# Side-chain changes in a minibinder against a Pirellulaceae response regulator

The target was a Pirellulaceae protein containing a response regulator receiver domain.

Target sequence: MSSKFEVLSAEDDPDIQFAIEIVLTQAGYGVTKVSNGRELLHVAGATRPDMILLDLRMPIVSGQEALAILKEDVATESIPVVVLSASPGDCASMLDQGADFFFSKPFESQALLDAVDACKNKSDFH

Starting binder: PLTREDAEQILDLLGQIFPTIGAREKELKERGGEAAAEELEELKEIRERASALRDRIRREMQQ

Modelled complex:
Amino acid sequence: MSSKFEVLSAEDDPDIQFAIEIVLTQAGYGVTKVSNGRELLHVAGATRPDMILLDLRMPIVSGQEALAILKEDVATESIPVVVLSASPGDCASMLDQGADFFFSKPFESQALLDAVDACKNKSDFH
Amino acid sequence: PLTREDAEQILDLLGQIFPTIGAREKELKERGGEAAAEELEELKEIRERASALRDRIRREMQQ
Repeated sequence: MSSKFEVLSAEDDPDIQFAIEIVLTQAGYGVTKVSNGRELLHVAGATRPDMILLDLRMPIVSGQEALAILKEDVATESIPVVVLSASPGDCASMLDQGADFFFSKPFESQALLDAVDACKNKSDFH
Repeated sequence: PLTREDAEQILDLLGQIFPTIGAREKELKERGGEAAAEELEELKEIRERASALRDRIRREMQQ
């Protein structure tokens, strides 16, 4: 049984999280949901998702702090990360910290799907 | 409270969801069977929740 491409989605707003989940699952991707940066770090290490979708605005551990930790840890540094932010000014910093893609809110659903597909294709080619 | 950017994001995502669900529902109704009926019930719940969310966001944005 081949496994789905699994996306770990970190978003503290349950309405955004629901909408993202449905867009991704209807496109054929698996989705695991977390609502804060501490939970993200724990689940990413435990499950090793195929990619992470990371909203920067989260309580407890911010998305920026979580990204830094993910990319400093050999266990998770290779997991592609797509960053979502309400602030376009974060783009250069997040890419410098190792994010694979960056989207400012609001972004188009197709752009998100294209980025996830690009992450999947990167994992297929080495 | 919900920011305008988040509200716009939700409405854009929901705009993608409804046509996709509708097309899937049509396919499943034509196919039939127990597995199709189970998936149709799941899609109905998703559609109901998505519709309620869209209506709530629209009301909040009108204020």

All structures and binding outcomes described here came from computational predictions rather than laboratory measurements.

## The face of helix 1

The first mutant combined I to W at position 10, in helix 1, with L to N at position 53, in helix 2. I10 had rested against the target's D15 and I16, and L53 against D15. The mutant was predicted to bind far worse, and the starting binder remained the working design. No reliable placement emerged. Crowding by tryptophan or the loss of leucine's nonpolar surface could have been responsible, but the two were not separated.

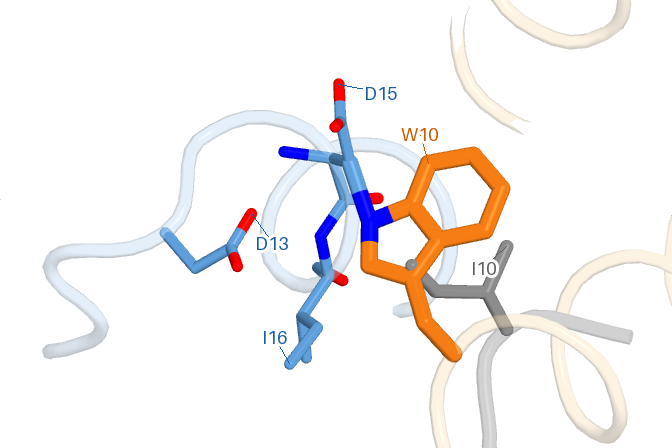
I to W at position 10 is shown near target D13, D15 and I16, with the old side chain gray, the new one orange and target residues blue. The close-ups each come from a single predicted structure, whose polar contacts are dashed; the discussion ignores those that don't recur across predictions.

The next change was D to E at position 12, where the aspartate only grazed the target's F107 and S109. This mutant was predicted to bind better and became the working design. E12 lay against target E108 and formed a hydrogen bond to the backbone of S109. With the charge unchanged, the extra methylene probably supplied the necessary reach.

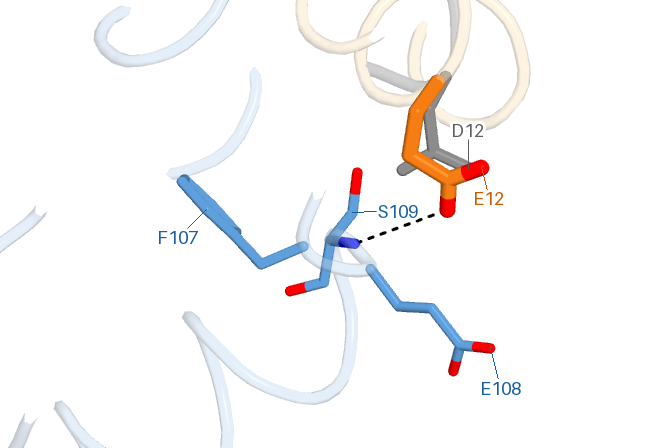
D to E at position 12 is shown with target F107, E108 and S109.

One helical turn along, Q to M at position 16 replaced a side chain that touched target S109. The result was expected to be a stronger binder, and M16 was carried forward. Methionine kept that contact and also reached target Q110 and L113, suggesting that a flexible nonpolar chain suited the surface beside the leucine.

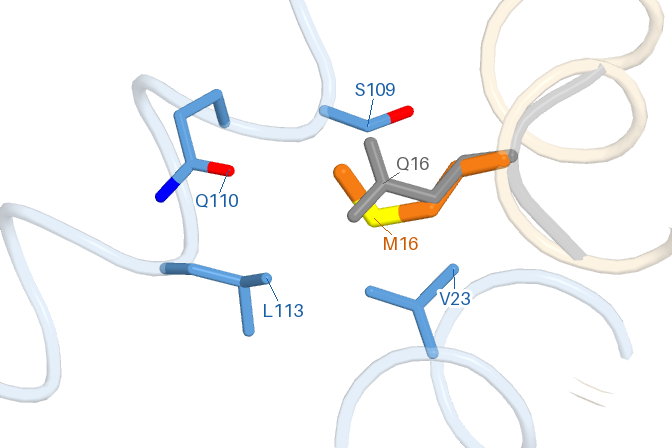
Q to M at position 16 is shown with target V23, S109, Q110 and L113.

Near the end of helix 1's contact face, T to M at position 20 altered a residue lying against target Q26. Predicted binding was about the same, so threonine stayed. M20 touched target V23 and A27 as well as Q26, but the wider contact brought no evident benefit.

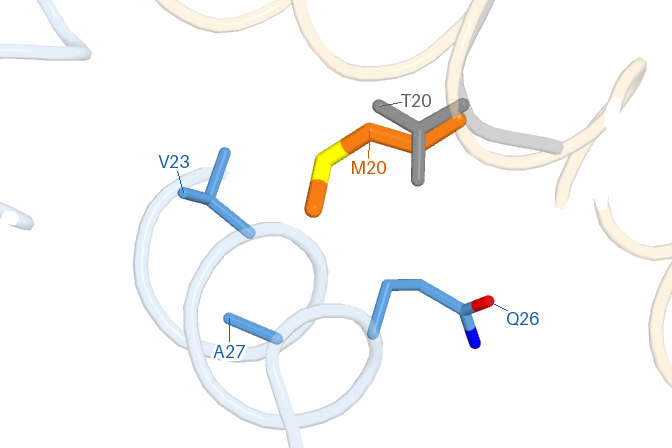
T to M at position 20 is shown with target V23, Q26 and A27.

Another mutant paired D to W at position 6 with L to K at position 13. The binder's D6 had formed salt bridges with target R57 and K105 and touched I16, while sitting near the like-charged D13. Its L13 had nestled against target A19, V23 and S109. The pair was predicted to bind far worse and was dropped. The complex could not be modelled with confidence. Losing the salt bridges and pushing a charge into a largely nonpolar patch were both plausible causes.

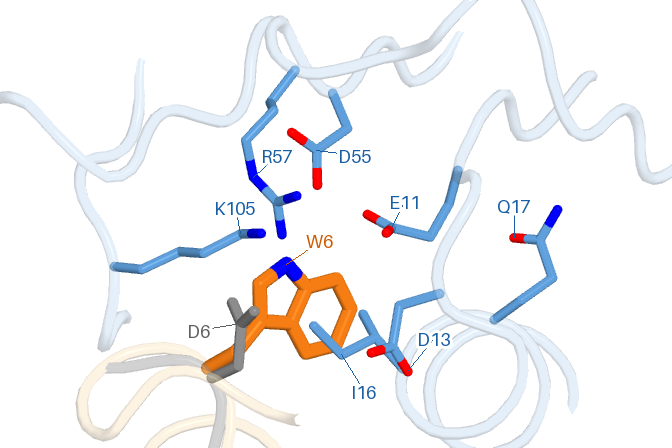
D to W at position 6, laid onto the earlier design's pose, is shown with target E11, D13, I16, Q17, D55, R57 and K105.

D to I at position 6 then replaced the same salt-bridging aspartate on its own. A weaker binder was expected, and D6 was retained. Isoleucine kept only the contact with target I16. Pairing with the target's R57 and K105 apparently outweighed any repulsion from its D13.

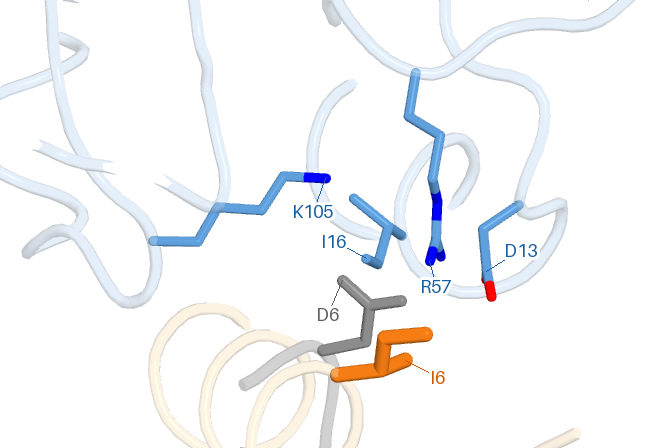
D to I at position 6 is shown with target D13, I16, R57 and K105.

## The two helices and the N-terminal loop

R to E at position 31 reversed the charge of a helix 1 residue that had no consistent contact with the target. The mutant was predicted to bind about equally well and was not adopted. E31 also stayed clear of the target, which probably explained the indifference to charge.

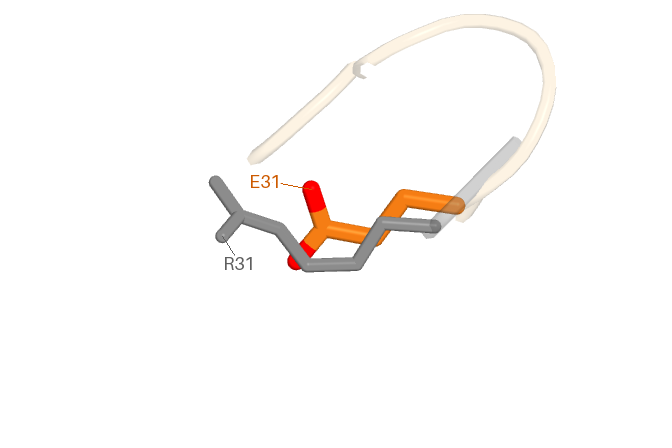
R to E at position 31 is shown, with no target residue near enough to draw.

Q to R at position 9 replaced a helix 1 glutamine that lay along target P106 and F107 and hydrogen-bonded to the F107 backbone. This mutant was expected to be a much weaker binder, so Q9 stayed. No trustworthy arrangement of the complex was found. The longer, charged arginine may have been unable to fit where the amide met the backbone.

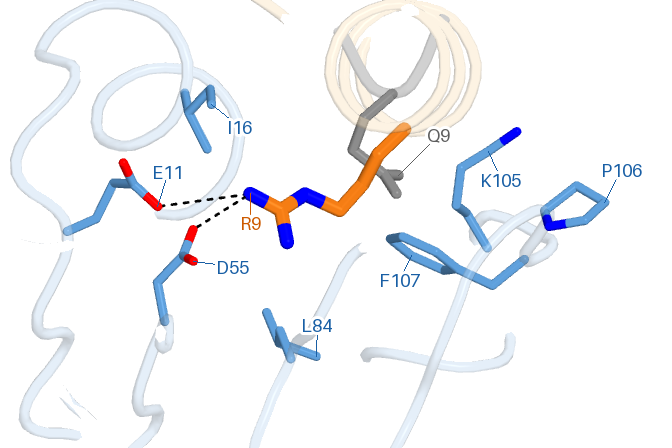
Q to R at position 9 is shown with target E11, I16, D55, L84, K105, P106 and F107.

In helix 2, I to G at position 46 removed a side chain that leaned on target I22. The mutant was predicted to bind much worse and was discarded. Glycine only brushed target F18 and I22. Elsewhere, binder M16 lost target Q110 and binder I17 lost A19, which binder L14 now touched. The missing bulk, perhaps together with glycine's tendency to destabilize helices, seemed to have shifted the wider interface.

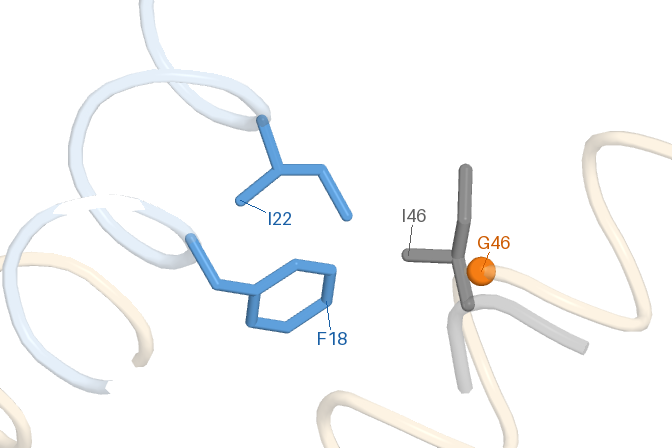
I to G at position 46 is shown with target F18 and I22.

L to R at position 2, in the N-terminal loop, came together with A to S at position 50, in helix 2. L2 had scarcely reached target D13, whereas A50 sat against target F18. The mutant was predicted to bind better, and both changes entered the working design. R2 formed salt bridges with target D13 and D15 and lay against D15, while S50 made only glancing contact with F18. Charge pairing offered a plausible explanation, although neither change was tested alone.

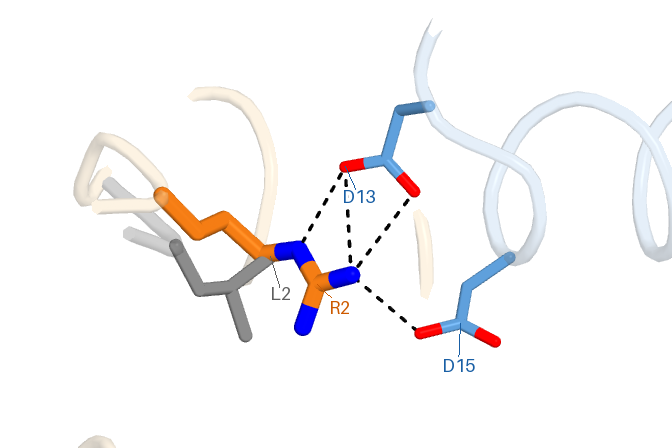
L to R at position 2 is shown with target D13 and D15.

Back in helix 1, I to Q at position 17 replaced a residue seated among target A19, I22 and V23. A far weaker binder was expected, and isoleucine was kept. Q17 still touched I22 and V23 but lost A19, while binder M16 and I21 lost target Q110 and Q26, respectively. The polar amide was probably a poor match for this hydrophobic patch.

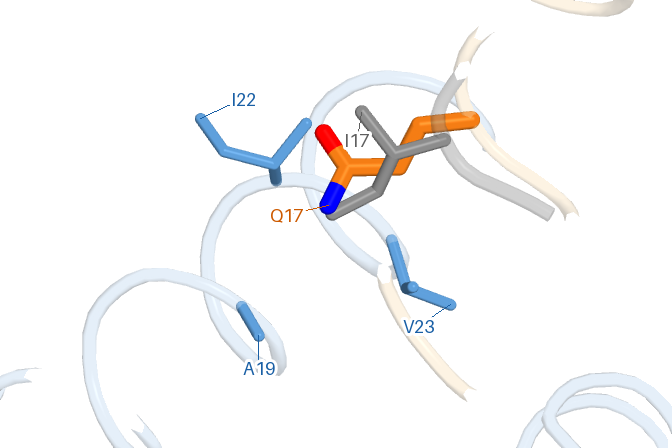
I to Q at position 17 is shown with target A19, I22 and V23.

## Helix 1 along the target's K105 loop

E to D at position 5 shortened a side chain that rested against target K105. Predicted binding was essentially unchanged, and E5 remained. Aspartate touched both K105 and the neighbouring P106, so the exact length seemed unimportant.

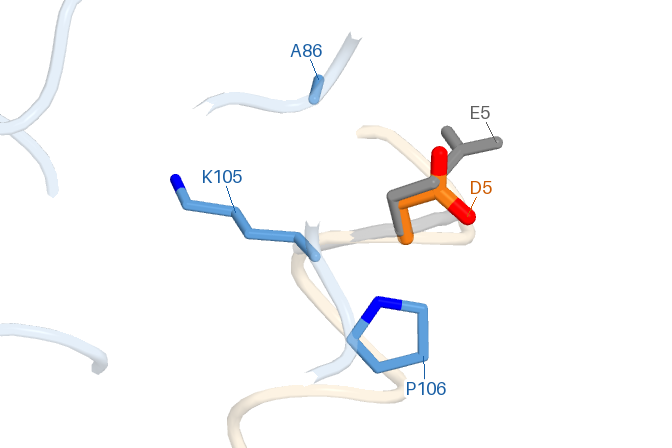
E to D at position 5 is shown with target A86, K105 and P106.

E to K at position 5 reversed the charge next to target K105. This mutant was also predicted to bind about as well as the working design, which was left unaltered. The new lysine touched target K105 and A86 and hydrogen-bonded to the A86 backbone, without apparent advantage.

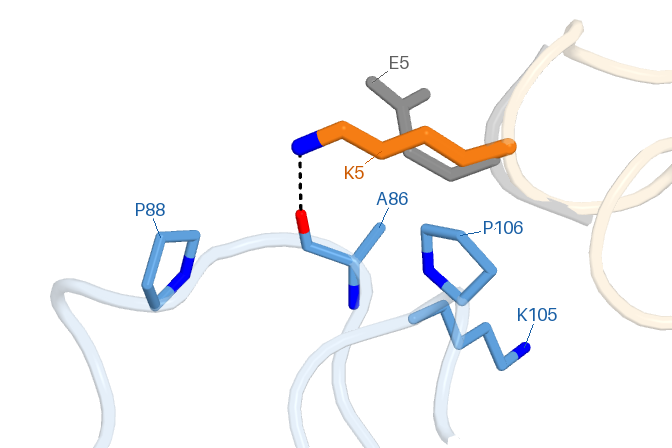
E to K at position 5 is shown with target A86, P88, K105 and P106.

E to V at position 5 put a nonpolar residue in place of the same K105-contacting glutamate. The mutant was expected to be neither stronger nor weaker as a binder, and it was set aside. Valine preserved the K105 contact. Since acidic, basic and nonpolar residues fared alike, the interface probably depended little on this side chain.

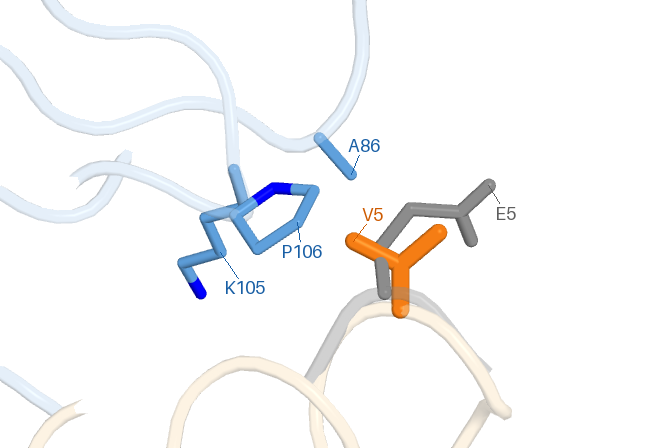
E to V at position 5 is shown with target A86, K105 and P106.

Q to N at position 9 was combined with E to Q at position 12. Q9 had engaged target P106 and F107, while E12 had touched target E108 and hydrogen-bonded to S109 through both side chain and backbone. The mutant was predicted to bind far worse, and neither change was kept. N9 retained the glutamine's contacts, including the hydrogen bond, but Q12 merely skimmed target P106 through S109. Binder E5, E8 and M16 also lost target K105, P106 and Q110, respectively. The helix appeared to have loosened from the loop, although the shorter residue at 9 and the neutral one at 12 could each have contributed.

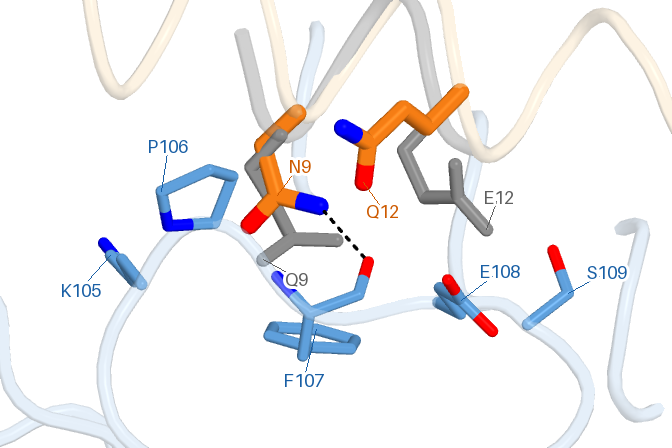
Q to N at position 9 and E to Q at position 12 are shown with target K105, P106, F107, E108 and S109.

## Helix 2 opposite the target's D15 and F18

L to E at position 53 replaced a leucine that, in the working design, lay against target D15 and F18. The result was expected to be a much weaker binder, so L53 stayed. E53 lost F18 and placed its negative charge beside D15. Binder R2 lost its salt bridges to target D13 and D15 and sat near the like-charged R57, while binder L14 picked up target A19. Repulsion and lost nonpolar contact probably both disturbed this region.

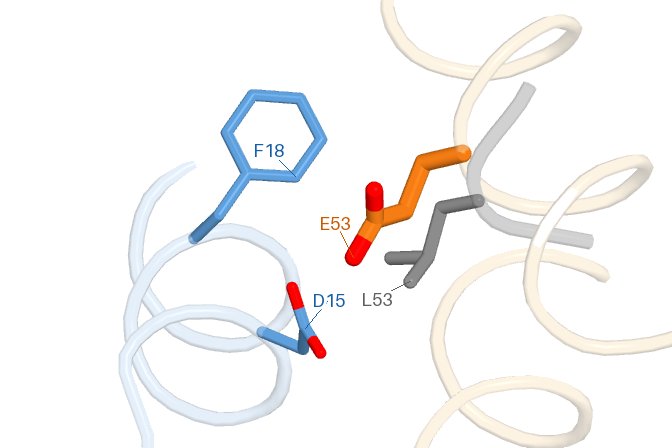
L to E at position 53 is shown with target D15 and F18.

R to K at position 49 exchanged a residue resting on target F18. The mutant was predicted to bind comparably, and R49 was retained. Lysine kept the contact, suggesting that either long aliphatic stem could lie against the ring.

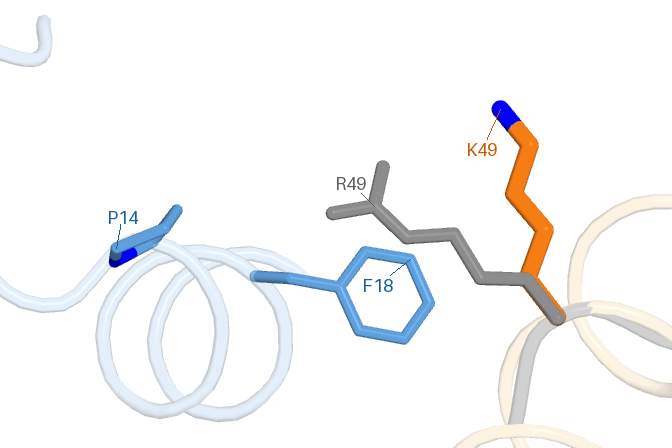
R to K at position 49 is shown with target P14 and F18.

## What the predictions favored

The best design carried L to R at position 2, D to E at position 12, Q to M at position 16 and A to S at position 50. It was predicted to bind far better than the starting binder, with a confidently modelled interface.

Final binder: PRTREDAEQILELLGMIFPTIGAREKELKERGGEAAAEELEELKEIRERSSALRDRIRREMQQ

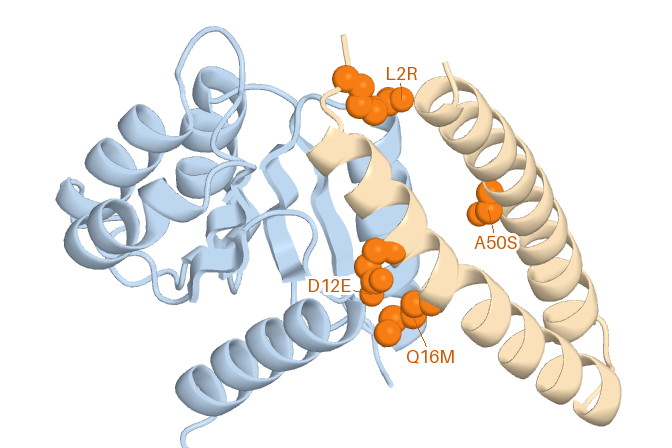
The whole final complex is shown with the target pale blue, the binder pale orange and the side chains that differ from the start as orange spheres.

The predictions favored nonpolar side chains against the target's helices: isoleucine at binder positions 17 and 46 around target I22, leucine at 53 beside F18, and methionine at 16 reaching L113. Binder I10 and L13 also belonged to this surface, though each was changed only as part of a pair.

Along the target's loop, they favored glutamine at 9 and glutamate at 12, placed to hydrogen-bond with the backbone of F107 and S109. Complementary charges flanked these contacts, with binder D6 meeting target R57 and K105, and binder R2 meeting target D13 and D15. R2 was supported only in combination with S50, and binder R56, which also paired with D15, was never varied.

Binder positions 5, 20, 31 and 49 tolerated the replacements tried. The predictions argued against removing the negative charge at 6, arginine at 9, a polar amide at 17, glycine at 46, and an acid at 53 beside the target's D15.